The target is formamidopyrimidine-DNA glycosylase, a repair enzyme that removes oxidized purines from DNA; the sequence here may cover just one domain. The binder is a nanobody.

Target sequence: MPELPEVETTRRGIAPHLEGAAVSGIVVRQPRLRWPVPENLSPLLNGQRLNSVGRRGKYLLLNFAPGSLLLHLGMSGSLRVLPNGTPPQRHDHFDLEFDNNSLLRLRDPRRFGAVLWQPTGECHELLARLGLEPLREGSMATICIRSANHAASPSSS

Starting nanobody: DVQLVESGGGLVQPGGSLRLSCAASGFTLRNYIVGWFRQAPGKEREFIGAINFLFGITYYEVSEKGRFTISRDNSKNTLYLQMNSLRPEDTAVYYCAALDLDDDILVFDYWGQGTLVTVSS

The site is mostly loops and is rich in positive charge. Target residues R32, R34, K58, R110 and R111 lie among W35, P36, G74, M75 and F112, while a strand supplies H72, and L126, R129 and L130 are helical. Numbering is sequential along each chain and follows no antibody scheme. All structures and binding effects described here are computed, not measured.

The first mutant is D104W, in CDR3. Predicted effect on affinity: detrimental. D104 hydrogen-bonds to the target's K58 backbone and H72, and rests against target Y59 and L130. With tryptophan the complex cannot be modelled reliably, so its contacts are unknown, but a bulky ring probably suits this polar network poorly.

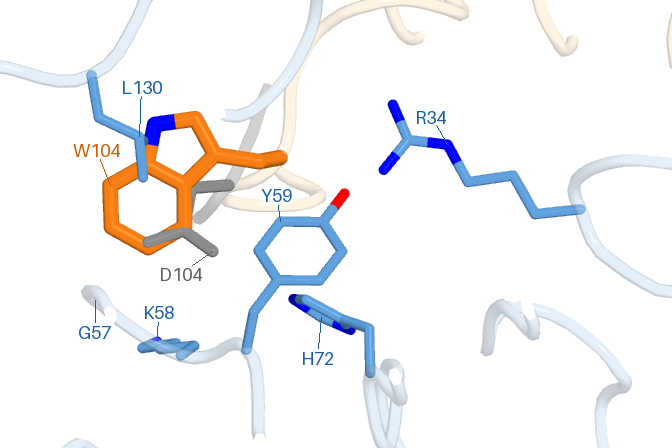
D104W near target K58, Y59, H72 and L130, with the old side chain gray, the new one orange and target residues blue. Here and below, any dashes link polar atoms that lie close in one sampled model; the text follows the consensus of the predictions, so the two can differ.

L106D, also in CDR3, seems to diminish predicted affinity. The leucine lies against the target's R34, H72 and G74, whereas the mutant has no dependable placement. Burying a carboxylate here may cost more than the nearby arginine repays. The starting design stays.

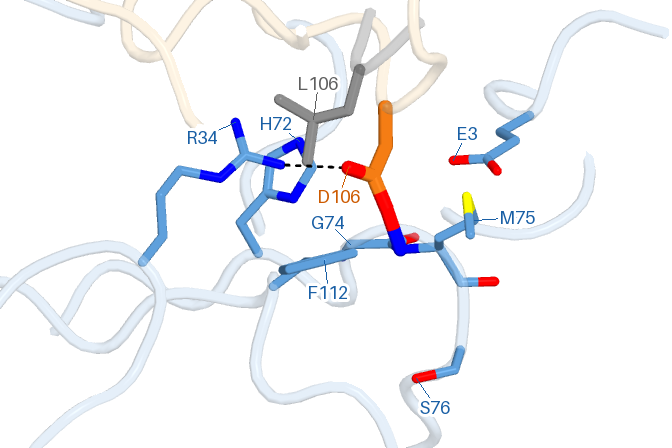
L106D beside target R34, H72, G74 and M75.

If I105Q is engineered into CDR3, the target is expected to find the nanobody a far tighter partner. Isoleucine only grazes the target's K58, while glutamine hydrogen-bonds to it. An amide offers lysine a polar partner that a hydrocarbon cannot, which plausibly explains the gain. This mutant becomes the best design so far.

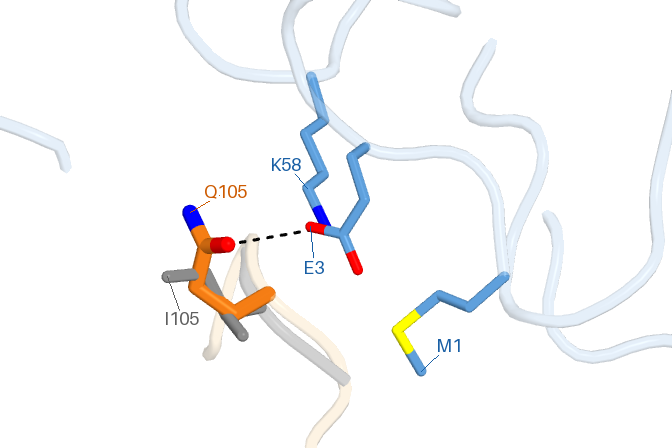
I105Q with target M1, E3 and K58.

L106D is next tried with Q105 in place. Modelled effect on affinity: strongly detrimental. Leucine still meets the target's R34, H72 and G74 in this background, and aspartate again leaves the binding mode uncertain. The hydrogen bond next door apparently cannot compensate.

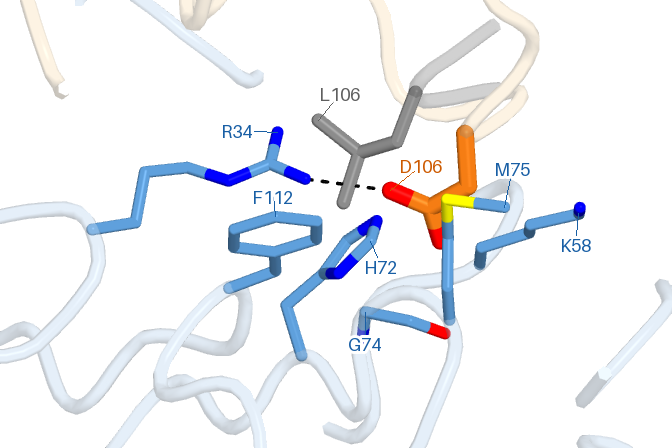
L106D among target R34, K58, H72 and G74.

D104H seems to diminish computed affinity sharply. The aspartate sits against the target's G57, K58 and L130, bonded to the K58 backbone and H72, and no trustworthy complex emerges with histidine. Although histidine can form hydrogen bonds, it is larger and lacks the negative charge that probably suits this basic surface.

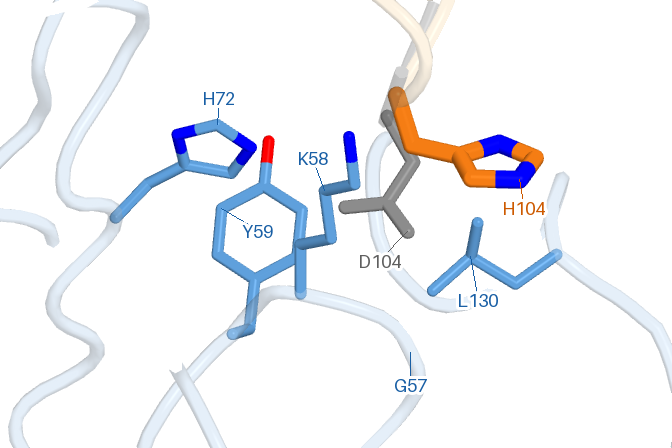
D104H with target G57, K58, H72 and L130.

With F108E in CDR3, the nanobody is predicted to be a much looser partner. F108 nestles against the target's M75 and F112, and the glutamate mutant cannot be placed with confidence. The likely cause is the exchange of an aromatic ring for a charge on a nonpolar patch.

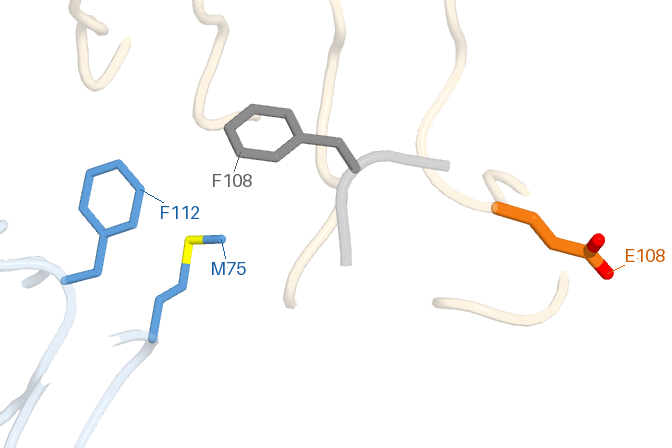
F108E laid onto the earlier design's pose, beside target M75 and F112.

Expected effect on affinity of L101W, in CDR3: strongly detrimental. L101 touches the target's R34 and hydrogen-bonds to it through its own backbone. The mutant's geometry is unresolved, but tryptophan may be too large to let that backbone stay in position.

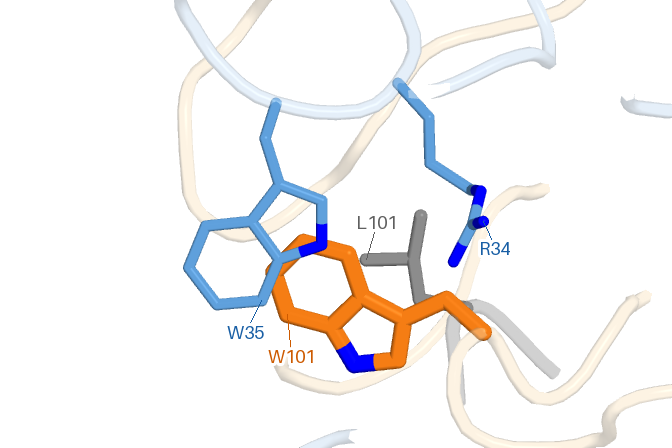
L101W next to target R34 and W35.

A50L in CDR2 and D102K in CDR3 together seem to diminish predicted affinity greatly. A50 has only slight contact with the target's F112, while D102 leans on target L126 and forms a salt bridge with R129. The double mutant gives no reliable complex. Lysine could repel R129 and leucine could crowd F112, but the two effects cannot be separated.

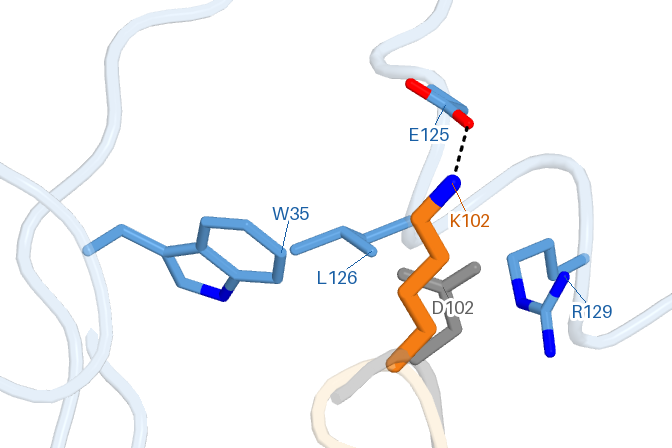
D102K with target W35, E125, L126 and R129.

If D102E is introduced, the target is predicted to find the nanobody a tighter partner. Glutamate keeps the contact with target L126 and the R129 salt bridge, and also reaches W35. Elsewhere, the binder's F55 gains a backbone hydrogen bond to target R32, and its L101 now touches target W35. The extra methylene appears to improve the fit enough to outweigh a close approach to the target's like-charged E125. The best design so far now carries I105Q and D102E.

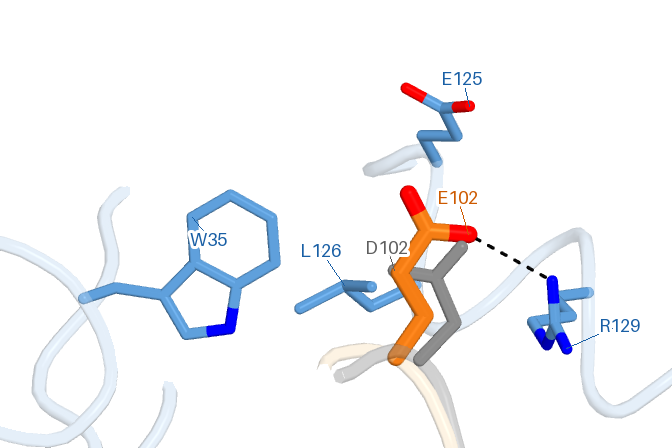
D102E with target W35, E125, L126 and R129.

The next mutant combines Y59Q in CDR2 with L106I. Computed effect on affinity: strongly detrimental. The binder's Y59 hydrogen-bonds to the target's L33 backbone and lies against R111 and F112; glutamine instead touches R110 and bonds to R111. Isoleucine keeps the leucine's contacts with target R34, H72, G74 and M75, and adds F112. The bond from binder F55 to target R32 disappears, as does the contact of binder D104 with target Y59. Losing the tyrosine is a plausible cause, though neither substitution is tested alone.

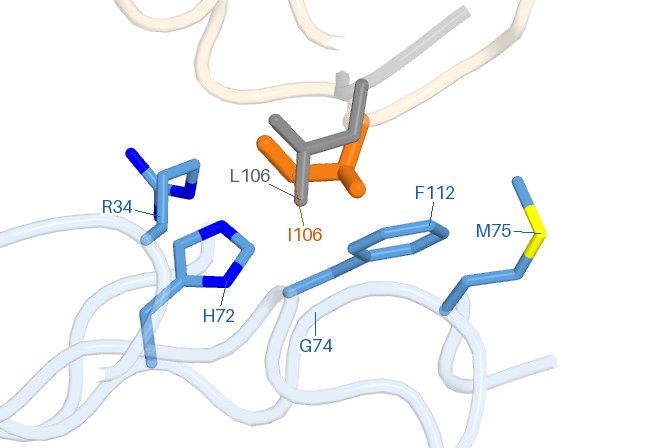
L106I among target R34, H72, G74, M75 and F112.

Y59W seems to diminish modelled affinity markedly. Tryptophan still covers the target's R111 and F112 and adds R34, but it bonds to the backbone of R110 and R111 in place of L33. The binder's L54 gains contact with target W35 while its L101 and E102 lose theirs, and framework F47 parts from target R110. The larger ring may shift the interface at a cost its new bonds do not cover.

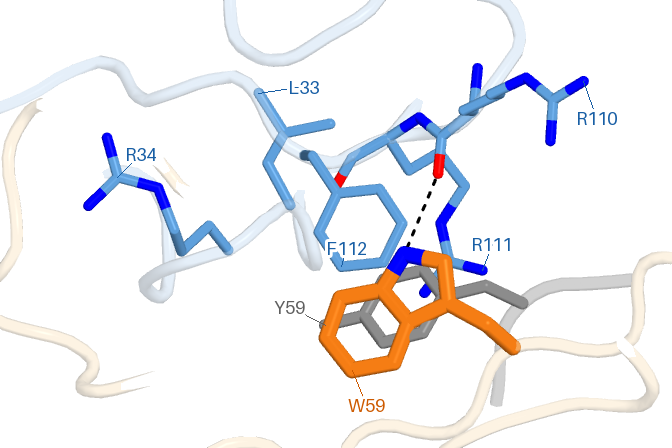
Y59W with target L33, R34, R110, R111 and F112.

D104S is expected to make the nanobody a far looser partner. Serine retains the backbone hydrogen bond to the target's H72. It loses the side-chain bonds to H72 and the K58 backbone, along with the packing against target K58, Y59 and L130. Since small and large replacements both fare worse, aspartate's particular reach and charge probably matter.

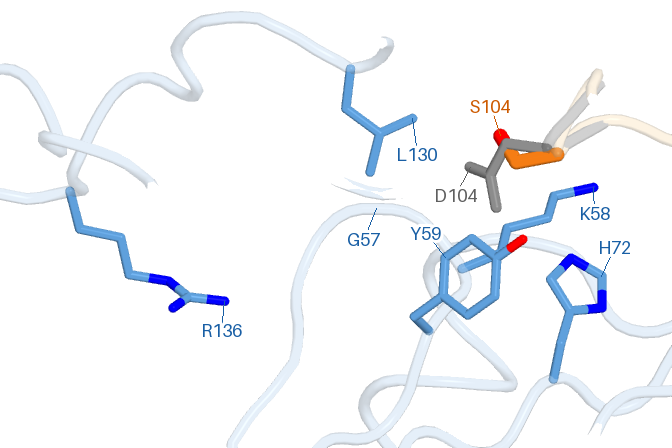
D104S near target K58, Y59, H72 and L130.

Predicted effect on affinity of L99Y, in CDR3: strongly detrimental. L99 merely brushes the target's M75 and F112, yet tyrosine leaves the complex without a convincing arrangement. The contacts do not explain so large a loss; perhaps the leucine helps shape the loop.

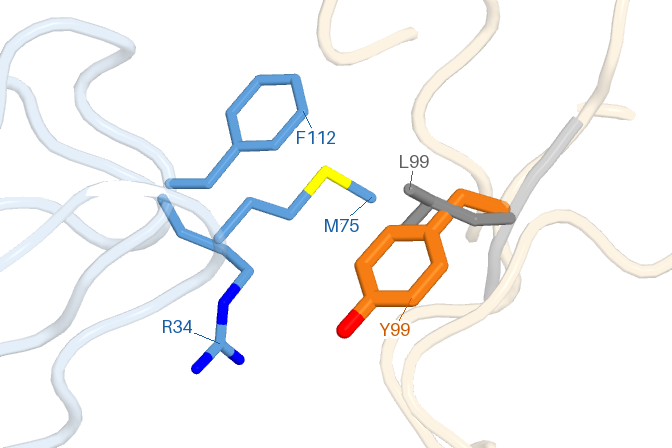
L99Y laid onto the earlier design's pose, near target R34, M75 and F112.

L106D, now alongside both E102 and Q105, seems to diminish computed affinity severely. This time the contacts can be read: aspartate forms a salt bridge with the target's R34 and still touches G74 and M75, but leaves H72. The binder also loses the contact of I33 with target R34, and the hydrogen bonds from F55 and Q105 to target R32 and K58, respectively. A salt bridge appears to be a poor trade for the leucine's fit.

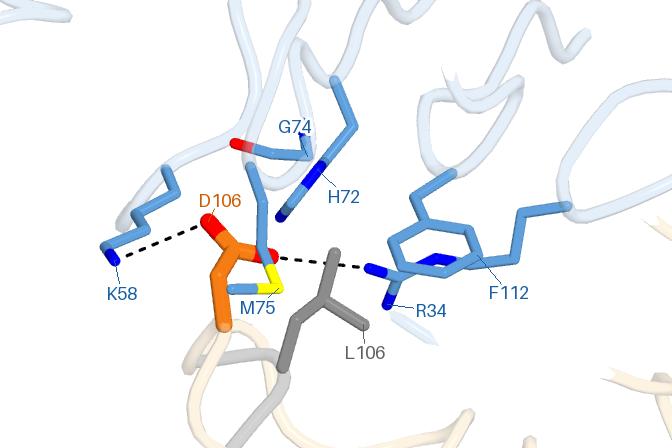
L106D with target R34, K58, H72, G74 and M75.

If F55L in CDR2 and D103S in CDR3 are engineered in together, the target is expected to find the nanobody a tighter partner. L55 keeps the contact with target P36 but gives up phenylalanine's contact with W35 and its backbone bond to R32. Neither residue at binder position 103 engages the target consistently. Binder D104 and L106 also lose touch with target Y59 and M75, respectively. These losses do not explain the improvement, and neither substitution can be credited alone. Both are carried forward.

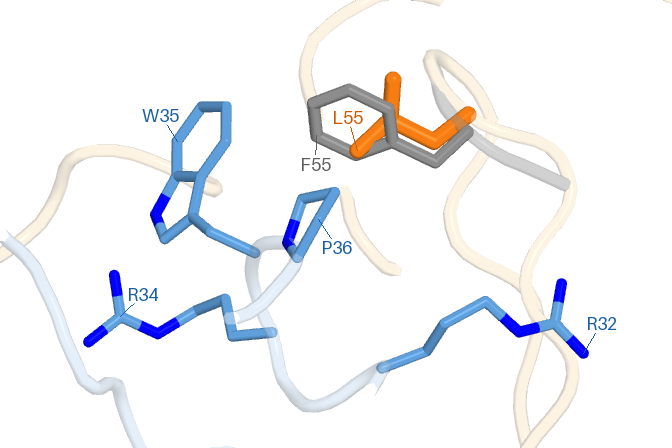
F55L beside target R32, R34, W35 and P36.

Modelled effect on affinity of L106W: strongly detrimental. Leucine fits against the target's R34, H72 and G74, whereas tryptophan yields no credible docking. Hydrophobicity alone seems insufficient in a space that is probably too small for an indole ring.

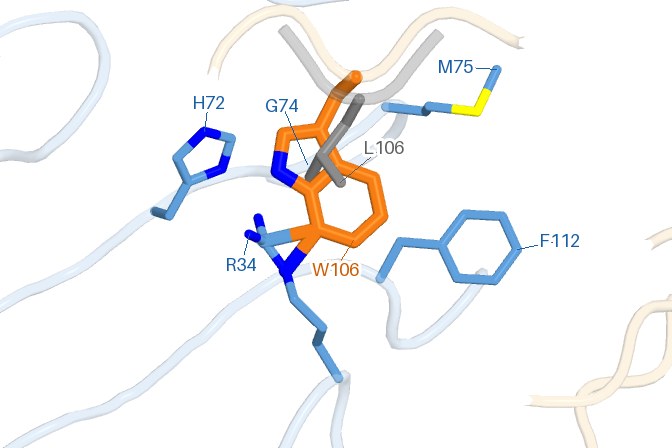
L106W among target R34, H72, G74, M75 and F112.

The best design overall carries F55L, D102E, D103S and I105Q. Its interface is modelled with confidence, and it is predicted to bind far better than the starting nanobody.

Final sequence: DVQLVESGGGLVQPGGSLRLSCAASGFTLRNYIVGWFRQAPGKEREFIGAINFLLGITYYEVSEKGRFTISRDNSKNTLYLQMNSLRPEDTAVYYCAALDLESDQLVFDYWGQGTLVTVSS

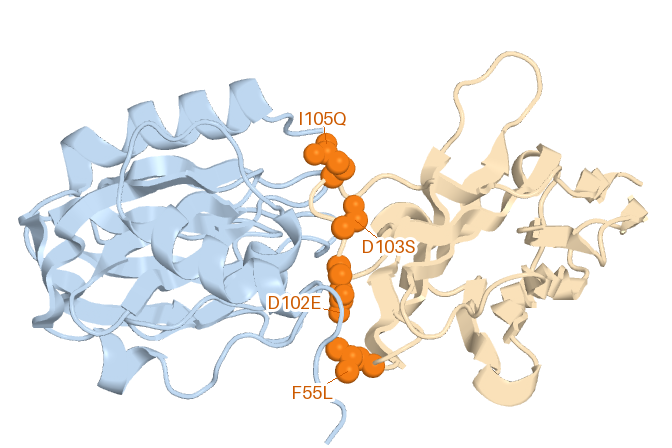
The whole final complex, with the target pale blue, the binder pale orange and the side chains that differ from the start as orange spheres.

The predictions favor a binder whose CDR3 meets this basic site with well-placed acidic and polar groups. That means glutamate at 102, which joins the binder's D100 in pairing with target R129, aspartate at 104 for the target's K58 backbone and H72, and glutamine at 105 for K58. Around them, the preferred side chains are nonpolar and closely fitted: leucine at 101 against target R34 and W35, leucine at 106 against R34, H72 and G74, and phenylalanine at 108 against M75 and F112. In CDR2 they favor tyrosine at 59, spanning the target's L33 backbone, R111 and F112. Leucine at 55 is supported only in combination with serine at 103.

The predictions argue against larger rings at binder positions 59, 99, 101 and 106, acids at 106 or 108, and every tested replacement for D104. Lysine at 102 and glutamine at 59 are also suspect, although each appears only with a second substitution. Despite the site's many positive residues, negative charge is favored at particular positions, and not where it displaces a well-fitted hydrophobic side chain.